# Editing a nanobody against a Sphingomonadales toxin

The starting design is a 119-residue nanobody that sits against a largely helical surface of its target, a toxin from Sphingomonadales.

Target sequence: MSFKGQNVDLTLAVEEDLAEIWRYSFDRWGIKKADSYFDNLVACCEKIGDCGVRSKATEGLPLGVEVMRCQEHYIFFMPDDRSIILAILHGSMDMLHHVKDRL

Starting design: EVQLQESGGGLVQAGGSLRLSCAASGRTDSIRIMGWFRQAPGKEREFVAEIFWSGGSTYYADSVKGRFTISRDNAKNTVYLQMNSLKPEDTAVYYCAAGSGGSLPYRYWGQGTQVTVSS

Predicted complex (target, then binder):
């Protein structure tokens, strides 16, 4: 099932985030774990589109931006009828800086 | 379904060059990303390079950066891997792979082409 047809949109930058995460997992744990971790991230993005997720306001985030934890990553999005995923970042990254660069 | 066909593999002396091609056919409108992987005897398959269909962003494994270039020809639904300054360590079966915007970044795989770099 494609992301198209859900109430969520992925930017090209987020497609690159997902590919980078997949490559990292592939290099370390092989294709099976990389695919599984990737599929779970996709499922989290779909939940954001369904408006069924619990989001947290994080201090320092730009107005209108929310965050959801998914596995070891954080998904940043702007909620709307069709929510927009802005970034998918590892918890060890400077997340605030990266999110602001995507606005 | 998408089908991928690699070509251009062969035997080459160290320091030489080869260009691999991967032609995509079938439902090519679904492709979002194409890439190259390789597998040397007794080793795990490893990432080499990728190119995004939209925007044309590219990424390379550290071991090939500066020597290999991935590119695409929109009219032919084909990606290329230009391999320069080849080393014996580059000897492997090279696989083309493609992904859609769906649940897997690399759903489709070619059968592979052998590259052998002699010293």
């Amino acid at each position: 099932m494609s992301f198209k047809g859900q109430n969520v949109d992925l930017t090209l930058a987020v497609e690159e985030d997902l590919a980078e995460i997949w490559r990292y997992s592939f290099d370390r744990w092989g294709i099976k774990k990389a695919d599984s971790y990737f599929d779970n991230l996709v499922a989290c993005c779909e939940k954001i589109g369904d408006c069924g997720v619990r989001s947290k306001a994080t201090e320092g985030l730009p107005l209108g931006v929310e965050v959801m934890r998914c596995q070891e990553h954080y998904i940043f999005f702007m909620p709307d009828d069709r929510s927009i995923i802005l970034a998918i970042l590892h918890g060890s990254m400077d997340m605030l800086h990266h999110v602001k660069d995507r606005l | 379904e998408v089908q991928l066909q690699e070509s251009g593999g062969g035997l080459v002396q160290a320091g030489g060059s080869l260009r691999l091609s991967c032609a995509a056919s079938g439902r090519t409108d679904s492709i979002r990303i194409m890439g190259w992987f390789r597998q040397a005897p007794g080793k795990e398959r490893e990432f080499v390079a990728e190119i995004f269909w939209s925007g044309g962003s590219t990424y390379y494994a550290d071991s090939v950066k500066g020597r290999f270039t991935i590119s695409r020809d929109n009219a032919k639904n084909t990606v290329y891997l230009q391999m320069n300054s080849l080393k014996p360590e580059d000897t492997a079966v090279y696989y083309c792979a493609a992904g859609s915007g769906g649940s897997l970044p690399y759903r489709y795989w070619g059968q592979g082409t052998q590259v052998t770099v002699s010293s």

Residues are numbered sequentially along each chain, not by an antibody scheme. All structures here are models, and every effect on binding is predicted from them rather than measured.

The binder's framework residue Phe37 and CDR3 residues Pro105 and Tyr106 gather around target Trp22, while binder Phe47, Glu50 and Tyr59 meet target Arg23. In CDR2, Phe52 and Ser57 reach target Glu16, and in CDR1, Arg32 pairs with target Glu15. Each candidate edits the working design, the best binder so far.

## 1. Tyr59Phe

Problem: Binder Tyr59, in CDR2, rests against target Arg23. Is Tyr59Phe predicted to bind worse than the starting design?

Solution: No, it is about equivalent. Phenylalanine keeps the contact, suggesting that the hydroxyl adds little. The working design is unchanged.

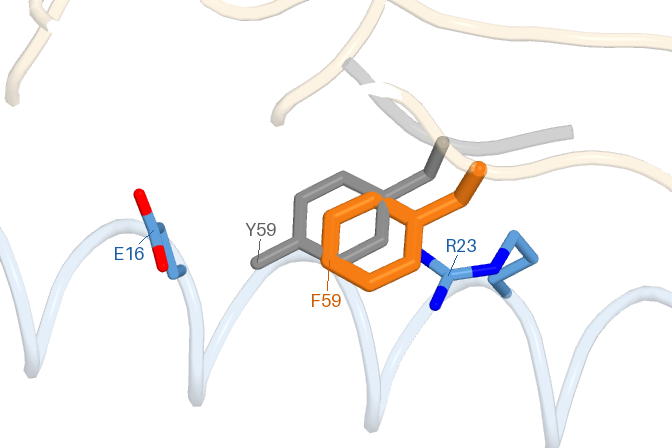
Tyr59Phe near target Glu16 and Arg23, with the old side chain gray, the new one orange and target residues blue. These views use one predicted model apiece and draw its polar contacts as dashes; the description keeps to bonds found in a majority of the models.

## 2. Ser57Gln and Tyr106Asn

Problem: Binder Ser57 hydrogen-bonds to target Glu16, and binder Tyr106 lies against target Trp22. What's the likely effect of Ser57Gln with Tyr106Asn?

Solution: Likely a loss in binding, so both are dropped. The glutamine only grazes target Glu16, while the asparagine still meets target Trp22. The lost hydrogen bond, the missing ring or both could be responsible.

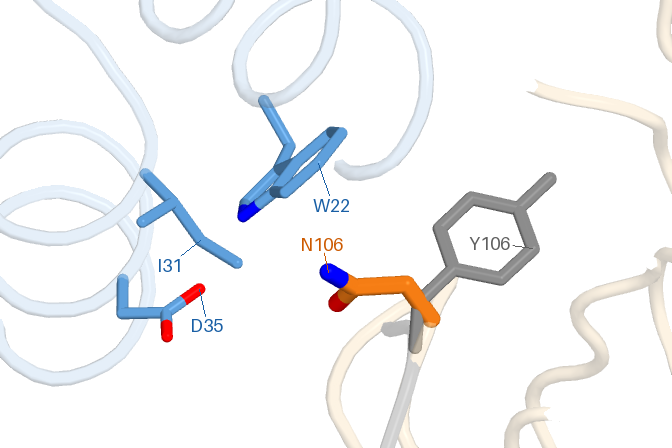
Tyr106Asn with target Trp22, Ile31 and Asp35.

## 3. Arg32Tyr and Tyr59Pro

Problem: Binder Arg32 forms a salt bridge with target Glu15, and binder Tyr59 touches target Arg23. Up, down or flat: where do Arg32Tyr and Tyr59Pro send predicted binding?

Solution: Up, and both join the working design. The new tyrosine meets target Met1, and proline retains target Arg23. Binder Phe52 also gains target Leu12, and binder Ser57 adds a backbone hydrogen bond with target Glu16. CDR2 may sit better, though neither edit can be credited alone.

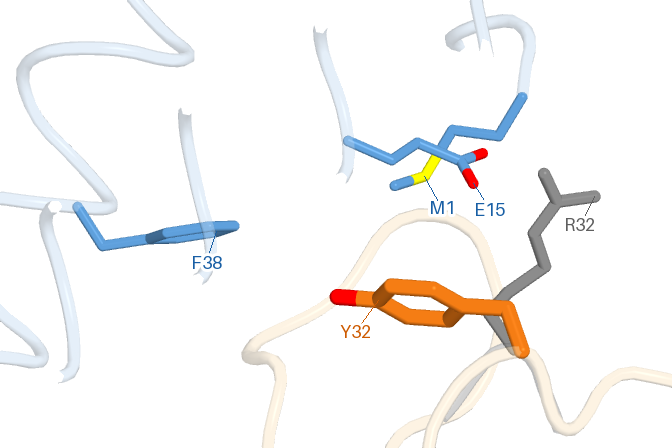
Arg32Tyr with target Met1, Glu15 and Phe38.

## 4. Ser54Pro and Gly56Ala

Problem: In CDR2, Ser54 brushes target Leu12, and Gly56 brushes target Leu12 and Glu16. True or false: Ser54Pro with Gly56Ala is expected to cost binding.

Solution: True, the predicted loss is large, and neither is kept. Proline remains marginal and alanine has no stable contact. Binder Phe52 loses target Leu12, and binder Ser57 its backbone hydrogen bond. Both edits restrict the backbone, which may distort the loop.

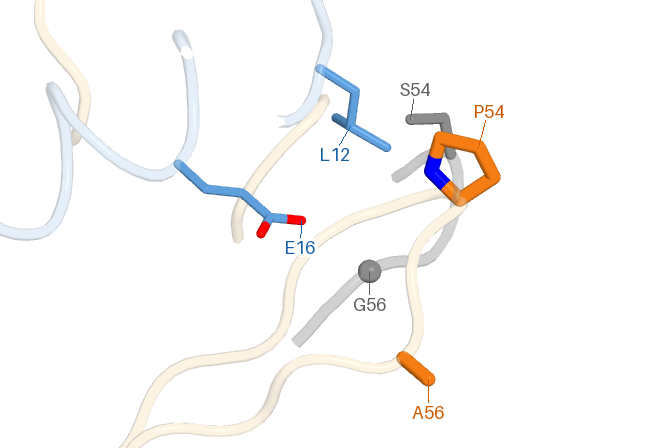
Ser54Pro and Gly56Ala with target Leu12 and Glu16.

## 5. Glu50Ile and Phe52Lys

Problem: In CDR2, Glu50 forms a salt bridge with target Arg23, and Phe52 covers target Leu12, Glu15, Glu16 and Ala19. What's the verdict on Glu50Ile with Phe52Lys?

Solution: Unfavorable: weaker predicted binding, so both are discarded. Isoleucine touches target Arg23 without pairing its charge, while lysine meets target Glu16 and bridges to target Glu20. The binder shifts, and its Ser57 loses its hydrogen bonds. The new charge pair apparently cannot compensate.

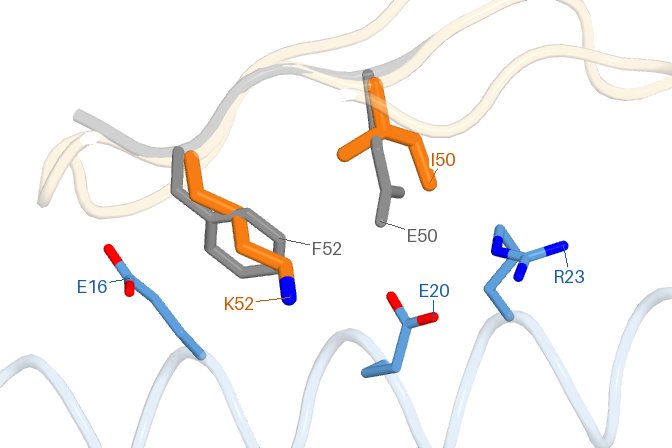
Phe52Lys and Glu50Ile with target Glu16, Glu20 and Arg23, the old binder overlaid on the new pose.

## 6. Ser57Lys and Leu104Tyr

Problem: Binder Ser57 hydrogen-bonds to target Glu16, and CDR3's Leu104 contacts target Asp35 and Phe38. Is Ser57Lys with Leu104Tyr predicted to bind worse than the working design?

Solution: No, better, and both carry forward. Lysine lies along target Glu16, keeping the backbone hydrogen bond. Tyrosine preserves leucine's contacts and adds a backbone hydrogen bond with target Asp39. That bond may help, as may positive charge near an acidic helix.

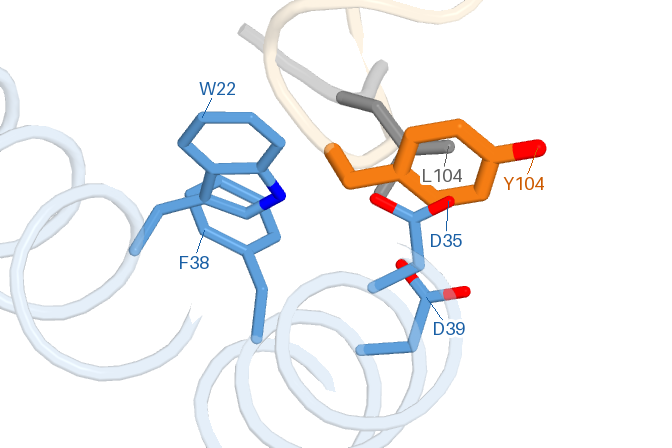
Leu104Tyr with target Trp22, Asp35, Phe38 and Asp39.

## 7. Ile31Leu and Pro105Val

Problem: Binder Ile31, in CDR1, has no lasting target contact, while binder Pro105 nestles against target Trp22 and Phe38. What's the likely effect of Ile31Leu with Pro105Val?

Solution: Likely a large loss in binding, and the working design stands. Leucine is equally unengaged and valine keeps proline's partners, so the contacts do not explain the drop.

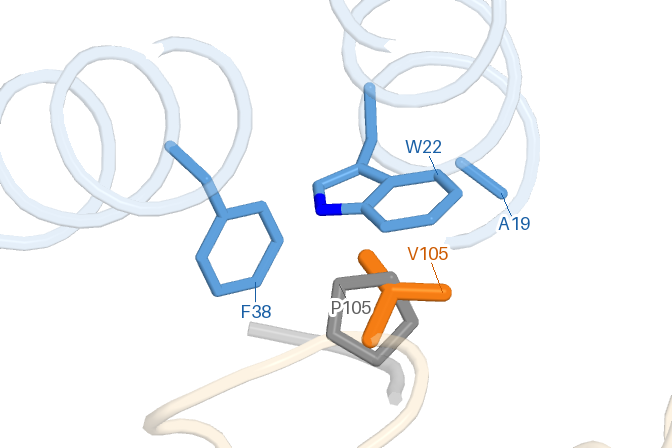
Pro105Val with target Ala19, Trp22 and Phe38.

## 8. Phe52Asn and Gly55Phe

Problem: Binder Phe52 spans target Leu12, Glu15, Glu16 and Ala19, and its CDR2 neighbor Gly55 skims target Leu12. Do Phe52Asn and Gly55Phe move predicted binding up, down or nowhere?

Solution: Far down, so neither stays. The new phenylalanine reaches target Glu15 and Glu16, but asparagine disengages and binder Lys57 loses its backbone hydrogen bond. A ring at position 55 seems a poor substitute for one at 52.

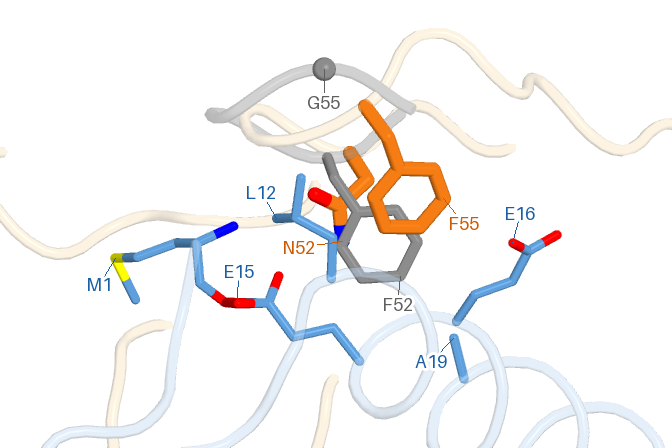
Phe52Asn and Gly55Phe with target Met1, Leu12, Glu15, Glu16 and Ala19.

## 9. Tyr106Ile

Problem: Binder Tyr106 leans on target Trp22. True or false: Tyr106Ile would cost some predicted binding.

Solution: True, a great deal, and the edit is rejected. Isoleucine makes no consistent target contact. Hydrophobicity alone appears insufficient, perhaps because a short, branched side chain lacks the ring's reach and flat face.

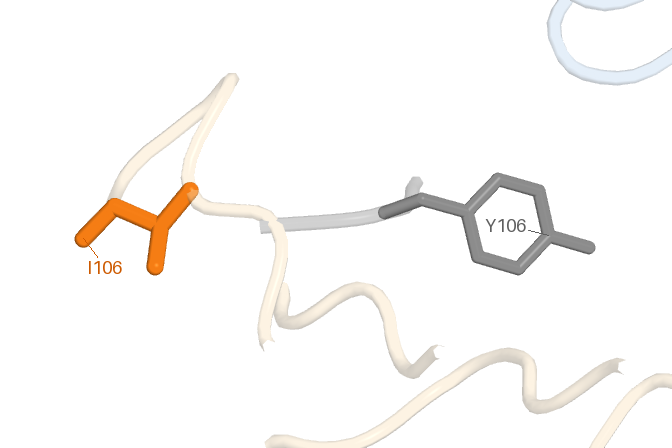
Tyr106Ile, the old binder overlaid on the new pose, with no target residue near enough to draw.

## 10. Tyr104Pro and Pro105Arg

Problem: Binder Tyr104 touches target Asp35 and Phe38 and has a backbone hydrogen bond with target Asp39. Binder Pro105 meets target Trp22 and Phe38. What's the verdict on Tyr104Pro with Pro105Arg?

Solution: Unfavorable: much weaker modelled binding, so both are dropped. The pose changes, with arginine contacting target Ala19 and Trp22 and making a backbone hydrogen bond with target Asp35. The new proline only grazes that aspartate. Losing this pair's hold on target Phe38 and Asp39 probably outweighs the gains.

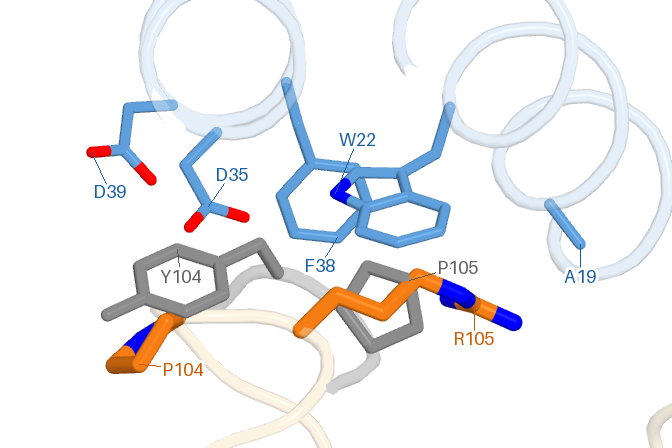
Pro105Arg and Tyr104Pro with target Ala19, Trp22, Asp35, Phe38 and Asp39.

## 11. Lys57Arg and Tyr104Leu

Problem: Binder Lys57 and Tyr104 make backbone hydrogen bonds with target Glu16 and Asp39, respectively. Is Lys57Arg with Tyr104Leu expected to bind worse than the working design?

Solution: Yes, worse, and neither is adopted. Arginine adds salt bridges to target Glu16 and Glu20. Leucine keeps target Asp35 and Phe38 but lacks the bond with target Asp39, which may matter more than extra charge pairs.

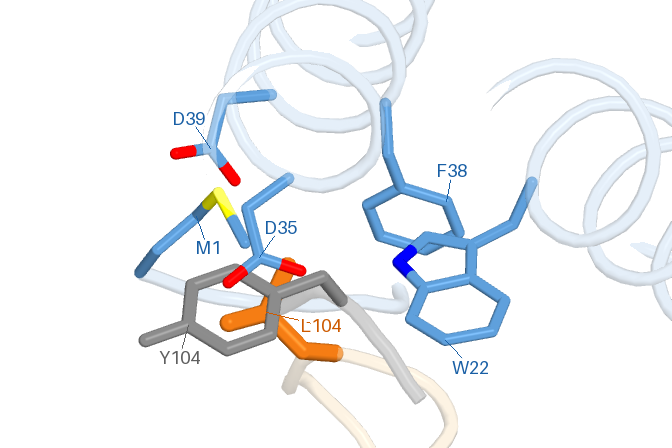
Tyr104Leu with target Met1, Trp22, Asp35, Phe38 and Asp39.

## 12. Pro105Leu

Problem: Binder Pro105 sits against target Trp22 and Phe38. What's the likely effect of Pro105Leu?

Solution: Likely a gain in binding, and it enters the working design. Leucine keeps both partners and extends to target Ala19, plausibly filling this nonpolar patch more fully. Meanwhile binder Phe47 gains target Phe26, and binder Tyr104 releases target Phe38.

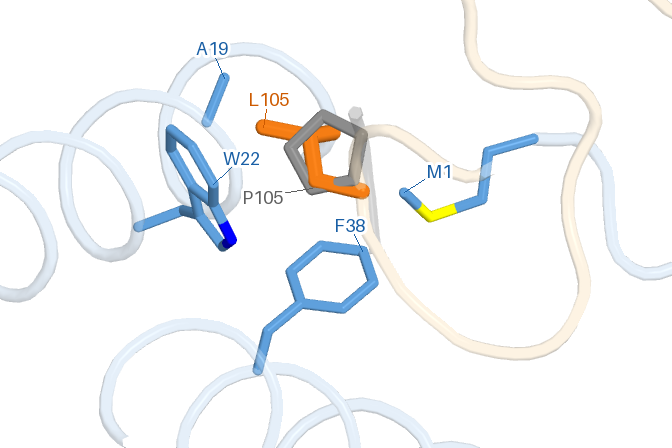
Pro105Leu with target Met1, Ala19, Trp22 and Phe38.

## 13. Gly56Leu and Tyr106Leu

Problem: Binder Gly56 lightly touches target Leu12 and Glu16, and binder Tyr106 contacts target Trp22. Up, down or flat: how does predicted binding respond to Gly56Leu with Tyr106Leu?

Solution: Sharply down, so both are set aside. Neither leucine holds a target contact. The binder shifts, its Lys57 gaining salt bridges while packing on target Leu12, Arg23 and Phe26 diminishes. Losing either glycine's flexibility or tyrosine's ring could account for this.

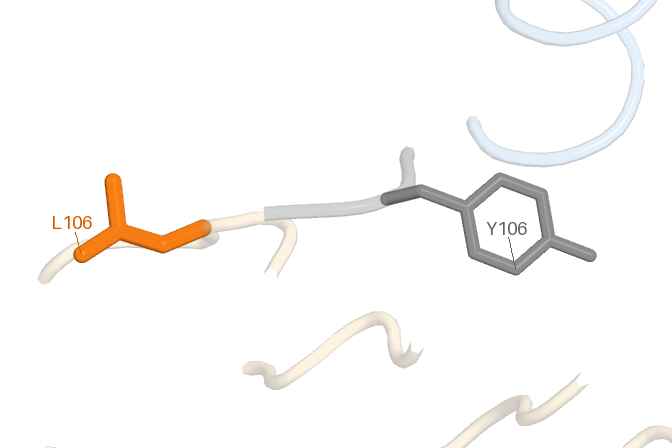
Tyr106Leu, the old binder overlaid on the new pose, with no target residue in drawing range.

## 14. Tyr104Pro and Leu105Ala

Problem: Binder Tyr104 engages target Asp35 and Asp39, and binder Leu105 covers target Ala19, Trp22 and Phe38. True or false: Tyr104Pro with Leu105Ala would cost predicted binding.

Solution: True, and the working design stays. Proline retains only target Asp35, and alanine falls short of target Ala19. Proline's lack of a backbone NH may explain the lost hydrogen bond with target Asp39, while alanine probably underfills its patch.

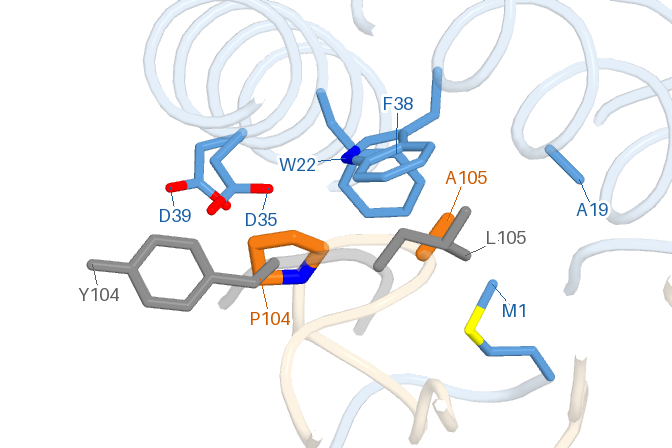
Leu105Ala and Tyr104Pro with target Met1, Ala19, Trp22, Asp35, Phe38 and Asp39.

## 15. Phe52Val

Problem: Binder Phe52 lies across target Leu12, Glu15, Glu16 and Ala19. What's the verdict on Phe52Val?

Solution: Unfavorable: weaker computed binding, so phenylalanine remains. Valine touches only target Leu12 and seems too small to span this stretch of helix.

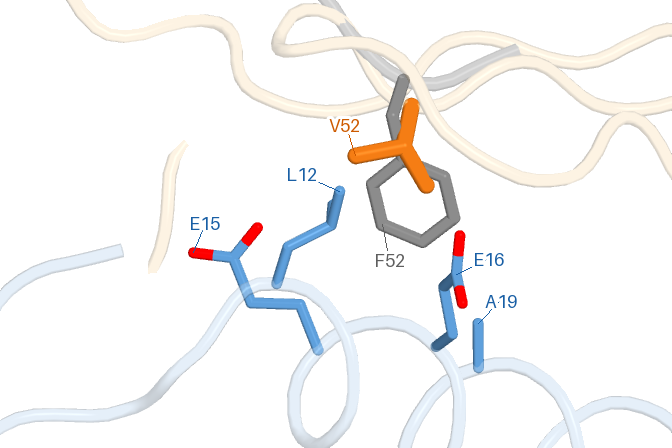
Phe52Val with target Leu12, Glu15, Glu16 and Ala19.

## 16. Tyr32Arg and Tyr104Ala

Problem: Binder Tyr32 rests on target Met1 and Glu15, and binder Tyr104 engages target Asp35 and Asp39. Is Tyr32Arg with Tyr104Ala predicted to bind worse than the working design?

Solution: No, about the same, and the working design is retained. Arginine touches target Met1 and restores the salt bridge with target Glu15. Alanine keeps just the backbone hydrogen bond with target Asp39. That bond may matter more than the ring, although the edits could also offset each other.

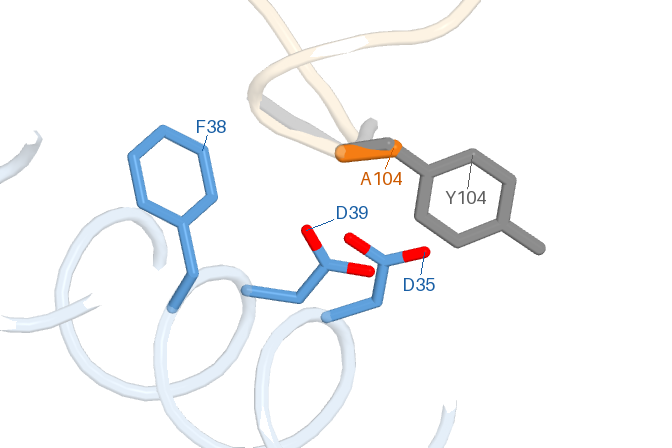
Tyr104Ala with target Asp35, Phe38 and Asp39.

## The final design and what the target wants

Candidate 12 is the best overall, carrying Arg32Tyr, Ser57Lys, Tyr59Pro, Leu104Tyr and Pro105Leu. It is predicted to bind far better than the starting design, with a confidently modelled interface.

Final design: EVQLQESGGGLVQAGGSLRLSCAASGRTDSIYIMGWFRQAPGKEREFVAEIFWSGGKTPYADSVKGRFTISRDNAKNTVYLQMNSLKPEDTAVYYCAAGSGGSYLYRYWGQGTQVTVSS

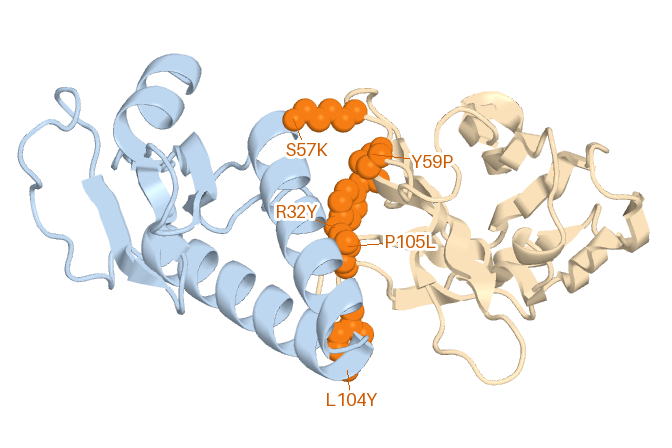
The final complex, with the target pale blue, the binder pale orange and side chains that differ from the start as orange spheres.

The predictions favor broad nonpolar coverage of the target's helices. Single edits give the clearest evidence: binder position 52 prefers phenylalanine to valine across target Leu12 to Ala19, position 105 prefers leucine to proline among target Ala19, Trp22 and Phe38, and position 106 strongly prefers tyrosine to isoleucine beside target Trp22. The binder's framework residues Phe37, Phe47 and Trp109 extend this surface but were never edited.

Paired edits suggest, more tentatively, keeping binder Glu50 opposite target Arg23, Lys57 along target Glu16, and a residue at 104 that preserves the backbone hydrogen bond with target Asp39, as tyrosine and alanine do. Binder positions 32 and 59 appear more tolerant.

The predictions disfavor shrinking binder Phe52 or giving up the ring at 106. Candidates that replace the CDR2 glycines or put proline at 104 also fare poorly, and added salt bridges do not rescue those that lose established packing or hydrogen bonds.